Reshaping an antibody against a carboxymuconolactone decarboxylase family protein

The target, a Hyphomicrobiales protein of this family: MSDADDRQARGRRTLSEYHGRPGEEVIERLGRISPDFARQLVDYCFGDVYCRPGLDRRSRQVATIAALAALGNAEGQLKWHVRGGLNIGLSREEIVEILMQMAIYGGFPAAVRALIAAQEVFDEIDIGGEEAARQDDA

The starting antibody Fv, heavy and light variable domains: VH: QVQLQQSGPELVKPGASVKISCKASGYTFTSRAISWVKQRPGEGPEWIGRIHPRKGKTSSTGKFKDKATLTADKSSNTAYIHLSSLTSEDSAVYFCARPHQVGGLKYWGQGTTLTVSS VL: DIQMTQSPASLSASVGEAVTITCRLSENIDFGLAWYQQKQGKSPQLLVYRASLANEGVPSRFSGSGSGTQFSLKINSLQPEDFGTYYCQHYYKGPWTFGGGTKLEIK

Predicted structure:
């Protein structure tokens, strides 16, 4: 009552801190497809790995953003974790530096794609991101 | 190095208009929105609205929709607030401010005191 | 409309004490809350953004916490320079609003 309950609670809290309601909505959407997969994703990624004491949250996001950028085919996840990085205290400058570095390991096409994706996230935040007030009330 | 420099104090008559400037330096002006905040003496701050200079998109609190017009000049890295039909209720210090990475207003101008007096 | 209640409105404390200021919202704003310090005649200065992240250069004695509808700013071991007025502000959805303020004075 029990390590499994603690794991799920920890995973949900970590997810919320990184991604807020938009992240929770992604997990809810996955849960409508497969409740087991959505729970496993939250528990393992956000409950277990991200909470291990051997690496701090900032360093984990640096590694995550780098890996997704270098893969070159995970743009949706990259954008999700760029926002997550900002939410836990990475700067836009730090994120740009990470992505530029990935030209070395993922090539210029992957790095260019990643930089453009990051700018889209920055623009979304500046115009009306998840925590920014909606500016036009109709 | 990020700096927001506002124009000087204004003393105006009721019914007039005024334009307050906010010159930005130390960052790429078109990369961030600028907010405007009003603060009357002895009161807390009140958010007026914001403008994103890249596309000129604005939003404002409904209270200020007919009072304040926000503009930006990309060639001079300057944001403006135009206040019209001034009354004594408009007497306040007006600040421009730029947000932190995800929100929260990190960089503030020095404030511009507006006095509307007959 | 998001209602925002900041308490207490004023607070007296001695150097070295710890104080807590609270902000309550009428609806869930996730983590979209900031805390500011304002000295008389000066612009507000950002202390905390996204409920708990310290702005650069802010002393570690300042800590924010909370999510959803209830948020706190704690100042451990008050210093002489900490006296002034504190504001919470949400930036979740429009219109963005500030709390009524807490004036922190030397006892």
């Amino acid at each position: 009552m029990s390590d499994a309950d603690d794991r799920q609670a920890r995973g949900r809290r970590t997810l919320s801190e990184y991604h807020g309601r938009p992240g929770e909505e992604v997990i809810e959407r996955l849960g409508r497809i497969s409740p087991d997969f959505a729970r496993q994703l939250v528990d393992y990624c956000f409950g277990d790995v991200y909470c291990r004491p051997g690496l701090d949250r900032r360093s984990r996001q640096v590694a995550t953003i780098a890996a997704l950028a270098a893969l070159g085919n995970a743009e949706g996840q990259l954008k999700w974790h760029v926002r997550g990085g900002l939410n836990i205290g990475l700067s836009r400058e730090e994120i740009v530096e990470i992505l530029m570095q990935m030209a070395i390991y993922g090539g210029f096409p992957a790095a260019v794609r990643a930089l453009i994706a990051a700018q889209e996230v920055f623009d979304e935040i500046d115009i009306g991101g998840e925590e920014a007030a909606r500016q036009d009330d109709a | 190095q990020v700096q927001l420099q506002q124009s000087g104090p204004e003393l105006v008559k009721p019914g007039a208009s005024v334009k307050i400037s906010c010159k930005a330096s130390g960052y790429t002006f078109t990369s961030r929105a600028i907010s405007w905040v009003k603060q009357r003496p002895g009161e807390g701050p009140e958010w007026i609205g914001r403008i994103h200079p890249r596309k000129g998109k604005t939003s404002s609190t409904g209270k200020f929709k007919d009072k304040a017009t926000l503009t930006a000049d990309k060639s001079s890295n300057t944001a403006y607030i135009h206040l019209s039909s001034l009354t004594s209720e408009d007497s306040a210090v007006y600040f421009c401010a730029r947000p932190h990475q995800v929100g929260g207003l990190k960089y503030w101008g020095q404030g511009t005191t507006l006095t509307v007096s007959s | 409309d998001i209602q925002m209640t900041q308490s207490p409105a004023s607070l007296s404390a001695s150097v070295g004490e710890a104080v807590t200021i609270t902000c309550r919202l009428s609806e869930n704003i996730d983590f979209g809350l900031a805390w500011y310090q304002q000295k008389q005649g000066k612009s507000p200065q950002l202390l905390v953004y996204r409920a708990s992240l310290a702005n650069e250069g802010v002393p570690s004695r300042f800590s924010g916490s909370g999510s959803g509808t209830q948020f706190s700013l704690k100042i451990n071991s008050l210093q002489p320079e900490d006296f002034g007025t504190y504001y919470c502000q949400h930036y979740y959805k429009g219109p963005w609003t500030f709390g009524g303020g807490t004036k922190l004075e030397i006892k």

The site spanned three largely helical stretches of the target. Light CDR1 lay against S16 to R21, heavy CDR3 and light CDR2 met L86 to R92, and heavy CDR2 and light CDR3 covered the acidic run from D123 to E131. Antibody residues are labeled heavy or light and numbered sequentially along each chain.

All structures and binding outcomes here were computed, not measured. Each trial was built on and compared with the baseline, the best design up to that point.

In the first trial, heavy R32L + light F31Y rendered the antibody far less potent in the prediction. Heavy R32, in CDR1, had rested against target R92 despite their shared positive charge, and light F31 had packed on target S16 and E17. The variant had no reliable docked structure, so the loss could not be traced to either the missing arginine or the added hydroxyl.

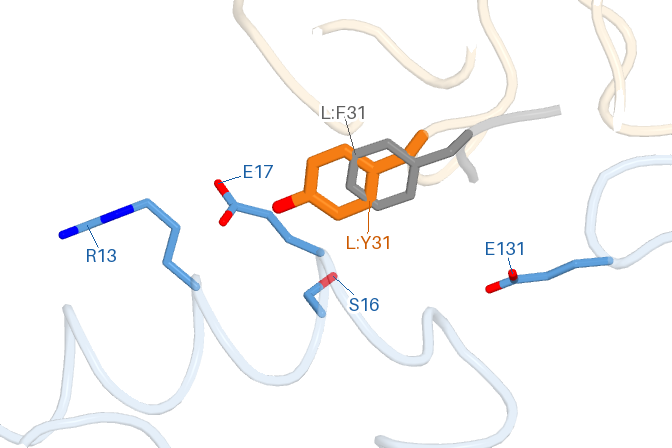
Light F31Y near target S16 and E17, with the old side chain in gray, the new one in orange and target residues in blue. Only one of the repeated predictions is pictured each time, with dashes for its possible hydrogen bonds; the text follows the consensus of the predictions, so the two can differ.

The predicted affinity of heavy S59N + light F31N + light G94N came out far behind the baseline. Again, no dependable complex emerged. Heavy S59 and light G94 had made no lasting target contact, which made the loss of the light F31 ring a natural suspect, although replacing a glycine can also strain a loop.

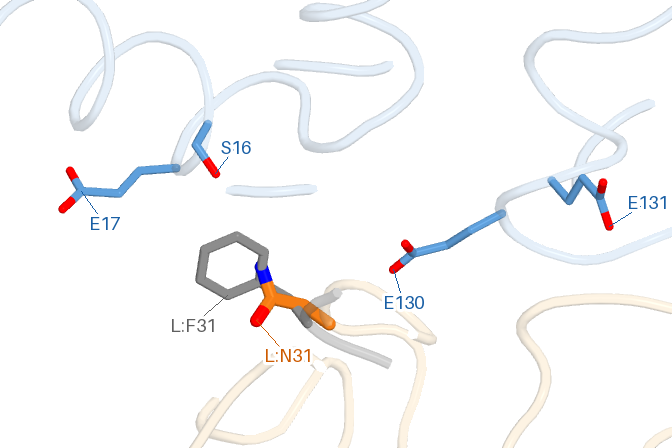
Light F31N near target S16 and E17.

Next came heavy R50F + light D30G, predicted to be a stronger binder. Heavy R50, in CDR2, had hydrogen-bonded to the backbone of target D126 and I127. Phenylalanine gave up those bonds but still packed on I127, a suitably hydrophobic partner. Light D30 had packed on target G20 and R21 and bonded to the R21 backbone, but its negative charge sat close to target E130. Glycine only grazed R21 and plausibly relieved that repulsion. The antibody also shifted, bringing heavy R32 and A33 against target D126. Both substitutions entered the baseline.

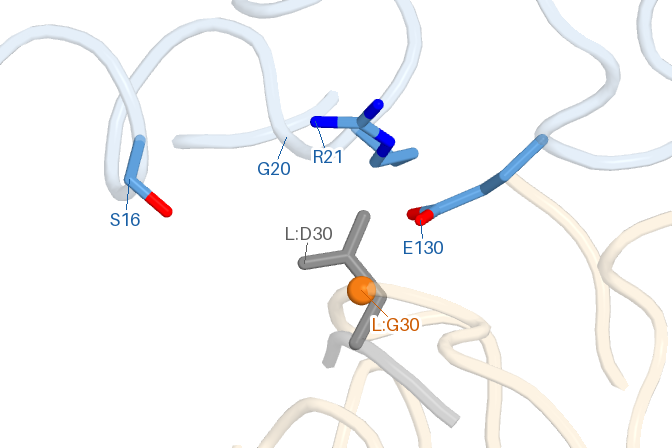
Light D30G near target G20, R21 and E130.

The computed effect of light F31Q + light W96S on binding was strongly negative. Glutamine still packed on target S16, as phenylalanine had, while serine lost the glancing contact that light W96, in CDR3, had made with target D126 to G129. Elsewhere, light R50 lost a hydrogen bond to target N87, and light Y91 stopped packing on target E130. The large rings may have helped hold neighboring loops in position.

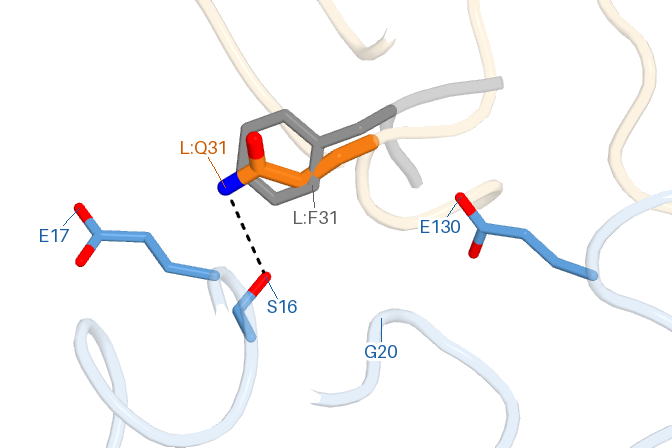
Light F31Q near target S16 and E17.

The sequence containing heavy R32G + light I29G + light R50N was predicted to bind much more loosely, and it yielded no trustworthy pose. In the baseline, heavy R32 formed a salt bridge with target D126. Light R50, in CDR2, formed one with target E130 and hydrogen-bonded to N87 and the E17 backbone. Light I29 had only brushed E130. Stripping two positive charges from beside an acidic surface was a likely cause.

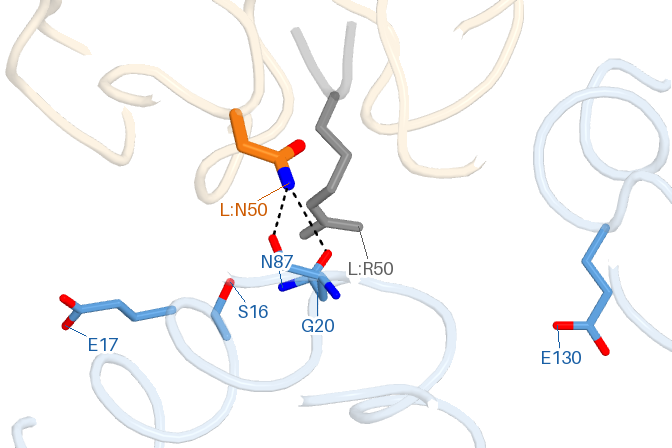
Light R50N near target E17, N87 and E130.

The heavy R32S + light R50K variant bound the target far worse in the model, also without a credible pose. Lysine preserved the charge at light 50 but lacks the broad guanidinium group with which arginine had reached several partners. Because heavy R32 was lost too, this trial could not show whether lysine alone would have served.

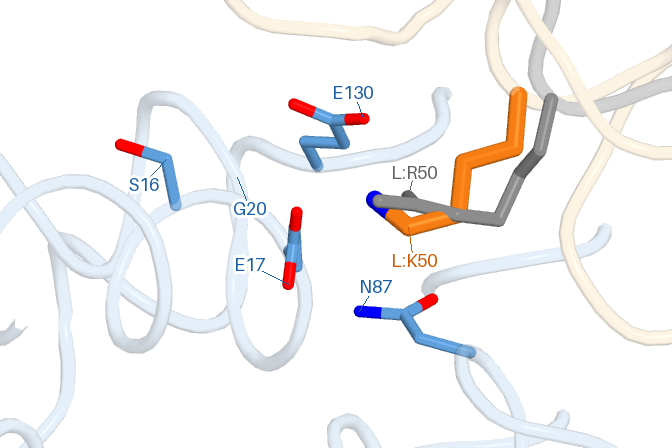
Light R50K near target E17, N87 and E130.

Heavy V102P + light L53R left the antibody with much lower predicted potency. Locally, both residues gained contacts. Proline, in heavy CDR3, packed on target N87 as well as valine's partner, L86. Arginine, in light CDR2, packed on target I88 and bonded to its backbone, where leucine had only skimmed N87. However, neighboring heavy Q101 lost a backbone hydrogen bond to target R92, and heavy R32 lost its salt bridge to target D126. The rigid proline may have distorted the loop.

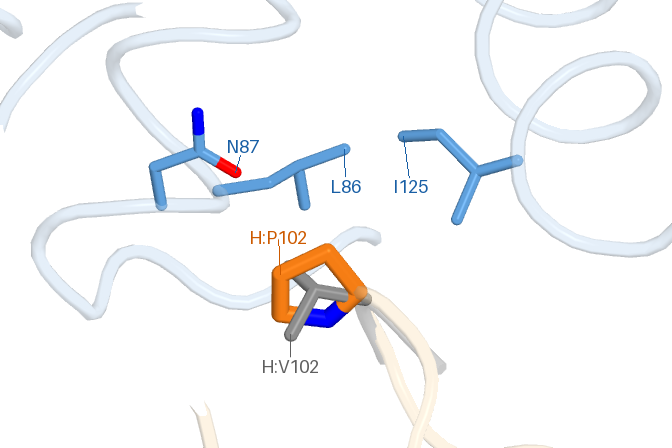
Heavy V102P near target L86, N87 and I125.

For light G32A + light Y91W, predicted affinity came out far ahead of the baseline. Glycine, in CDR1, had hardly reached target E130, whereas alanine's methyl group packed against it. Tryptophan, in CDR3, kept tyrosine's packing on E130 and the hydrogen bond between their backbones. Further off, heavy V102 gained packing on target I125 and light L53 on target I88, although heavy A33 left target D126. A snugger fit around E130 probably seated the antibody better, and the pair was carried forward.

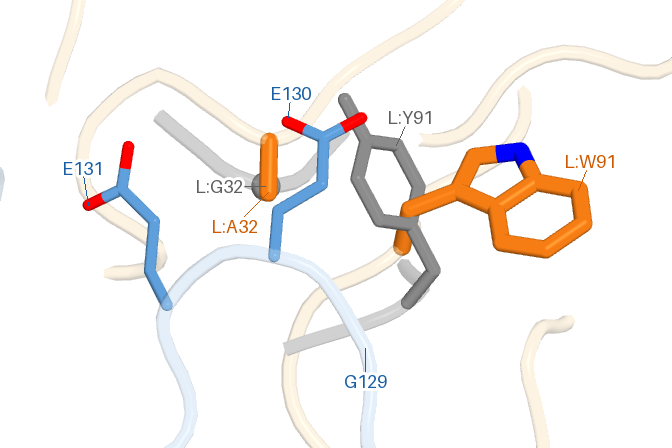
Light Y91W + light G32A near target G129, E130 and E131.

Built from that new baseline, light F31I + light Y49I + light Y92R was computed to be the weaker binder. Light Y92, in CDR3, had packed on target R21 and E131, and arginine there made attractive-looking salt bridges to target E25 and E130. But isoleucine at light 31 scarcely reached target S16 and E17, and framework position light 49 lost its faint contact with target G89. The recently gained packing on target I125 and I88 also vanished, perhaps outweighing the new charge pairs.

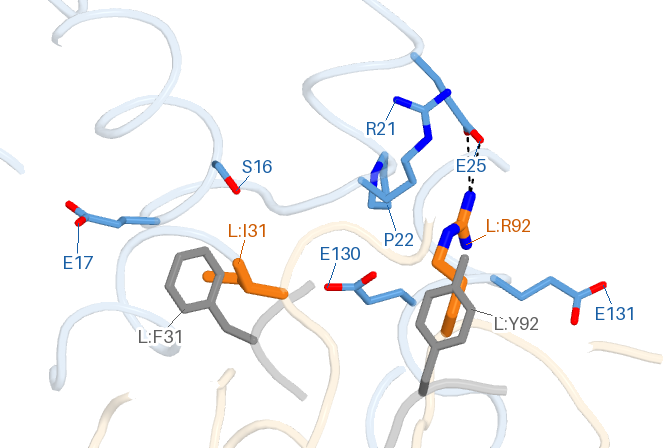
Light Y92R + light F31I near target S16, E17, R21, E25 and E130.

Heavy P53L + heavy Q101N + light I29V had a positive effect on predicted binding. The shorter asparagine in heavy CDR3 kept glutamine's packing on target S91 and its hydrogen bonds with R92, and now packed on R92 too. Heavy 53 had no steady target contact before or after, and light 29 remained marginal. Heavy K55 settled onto target D123 and I127, while light Y92 gained a backbone bond to target E130. Any of the three could have contributed, and all joined the baseline.

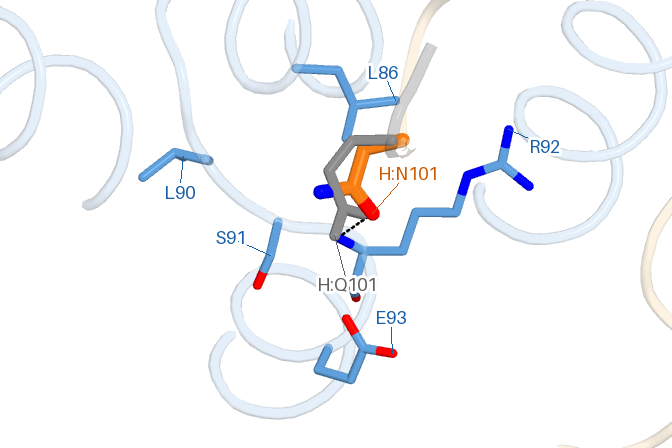
Heavy Q101N near target S91, R92 and E93.

With heavy K55N + light N28D + light Y92H, the sequence was expected to bind more loosely. Asparagine barely reached target I127 and lost lysine's packing on D123. Light N28, in CDR1, had packed on and hydrogen-bonded to target R21, but aspartate made no steady contact despite its complementary charge. Histidine kept only the packing on target E131, losing tyrosine's contact with R21 and its backbone bonds to E130 and E131. Each substitution thinned the interface.

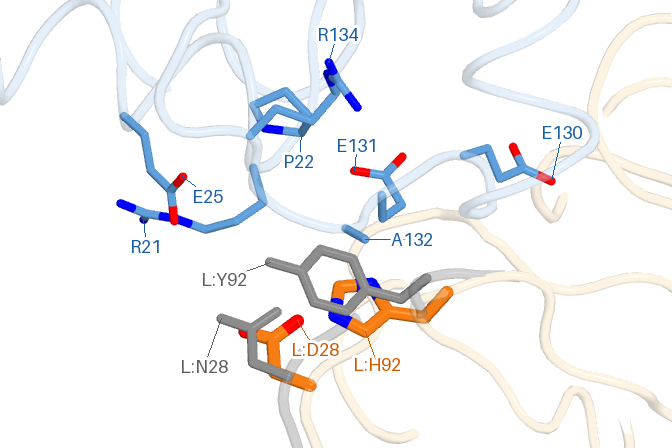
Light Y92H + light N28D near target R21, E130 and E131.

The light Y92Q + light W96R variant was predicted to bind worse. Glutamine preserved the backbone bonds to target E130 and E131 but no longer packed on R21 or E130, and light N28 also came away from R21. Arginine traded tryptophan's packing across target I127, G128 and G129 for hydrogen bonds to the D126 and I127 backbone. Such glycine-rich surfaces may be better covered by a flat ring.

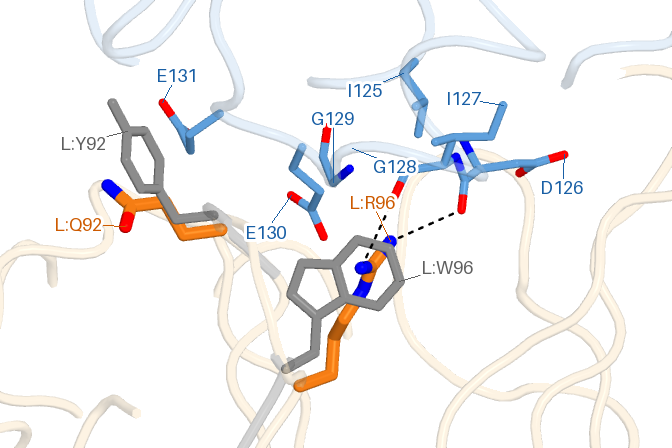
Light Y92Q + light W96R near target D126 to E131.

Heavy F50Y + light V29Y made the antibody far less potent, by the computation. Tyrosine at heavy 50 still packed on target I127, and light 29 still only grazed target R21, so their own contacts explained little. Heavy K55 and K57 both lost their packing on I127, however, and heavy N101 lost its packing on target S91. The added hydroxyl or the bulk at light 29 may have displaced nearby loops.

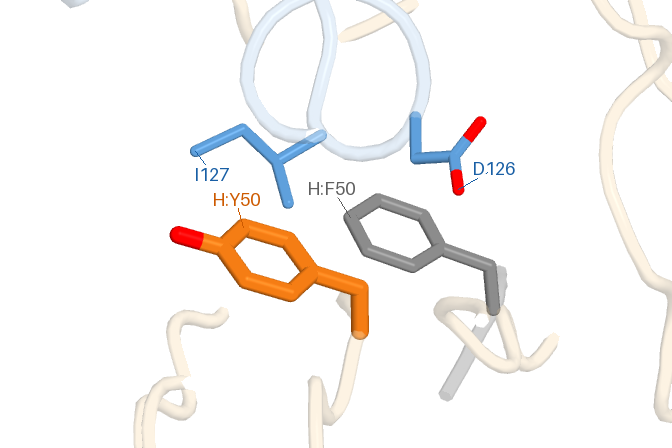
Heavy F50Y near target D126 and I127.

The modeled affinity of heavy N101S + light E27Y + light Y92D came out behind the baseline. Serine held on to target R92 but lost asparagine's packing on S91, and light 27 merely exchanged a faint contact with target R21 for one with R134. Aspartate at light 92 formed a salt bridge with R134 but gave up tyrosine's backbone bonds and its packing on R21 and E131. It also placed a negative charge beside target E130, probably a poor trade.

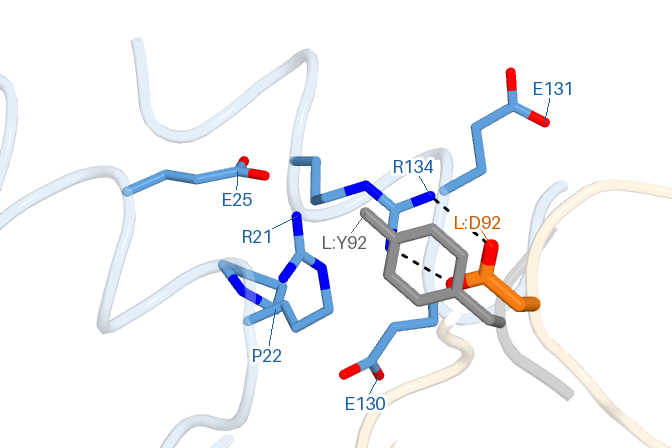
Light Y92D near target R21, E130, E131 and R134.

The best design overall combined heavy R50F + P53L + Q101N with light I29V + D30G + G32A + Y91W. It had a confidently modeled interface and was predicted to bind far better than the starting antibody.

Its sequence: VH: QVQLQQSGPELVKPGASVKISCKASGYTFTSRAISWVKQRPGEGPEWIGFIHLRKGKTSSTGKFKDKATLTADKSSNTAYIHLSSLTSEDSAVYFCARPHNVGGLKYWGQGTTLTVSS VL: DIQMTQSPASLSASVGEAVTITCRLSENVGFALAWYQQKQGKSPQLLVYRASLANEGVPSRFSGSGSGTQFSLKINSLQPEDFGTYYCQHWYKGPWTFGGGTKLEIK

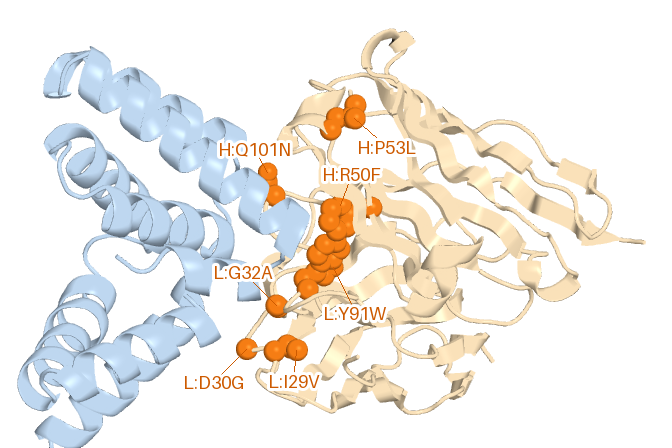
The final complex, with the target in pale blue, the antibody in pale orange and the side chains that differ from the start as orange spheres.

Since substitutions were always tested in groups, lessons about single positions remain inferences. The predictions favored a close fit around target E130, with alanine at light 32, tryptophan at light 91 and arginine at light 50. They favored aromatic cover from phenylalanine at heavy 50 on target I127, tryptophan at light 96 on I127 to G129, phenylalanine at light 31 on S16 and E17, and tyrosine at light 92 between R21 and E131. Positive side chains at heavy 32, 54 and 55 suited target D126 and D123, while asparagine at heavy 101 and valine at heavy 102 suited the surface from L86 to R92.

The predictions disfavored acidic side chains near target E130, proline at heavy 102, and every variant that replaced heavy R32, light F31, light R50, light Y92 or light W96. Above all, they argued against accepting a new salt bridge or hydrogen bond at the expense of established packing and backbone bonds.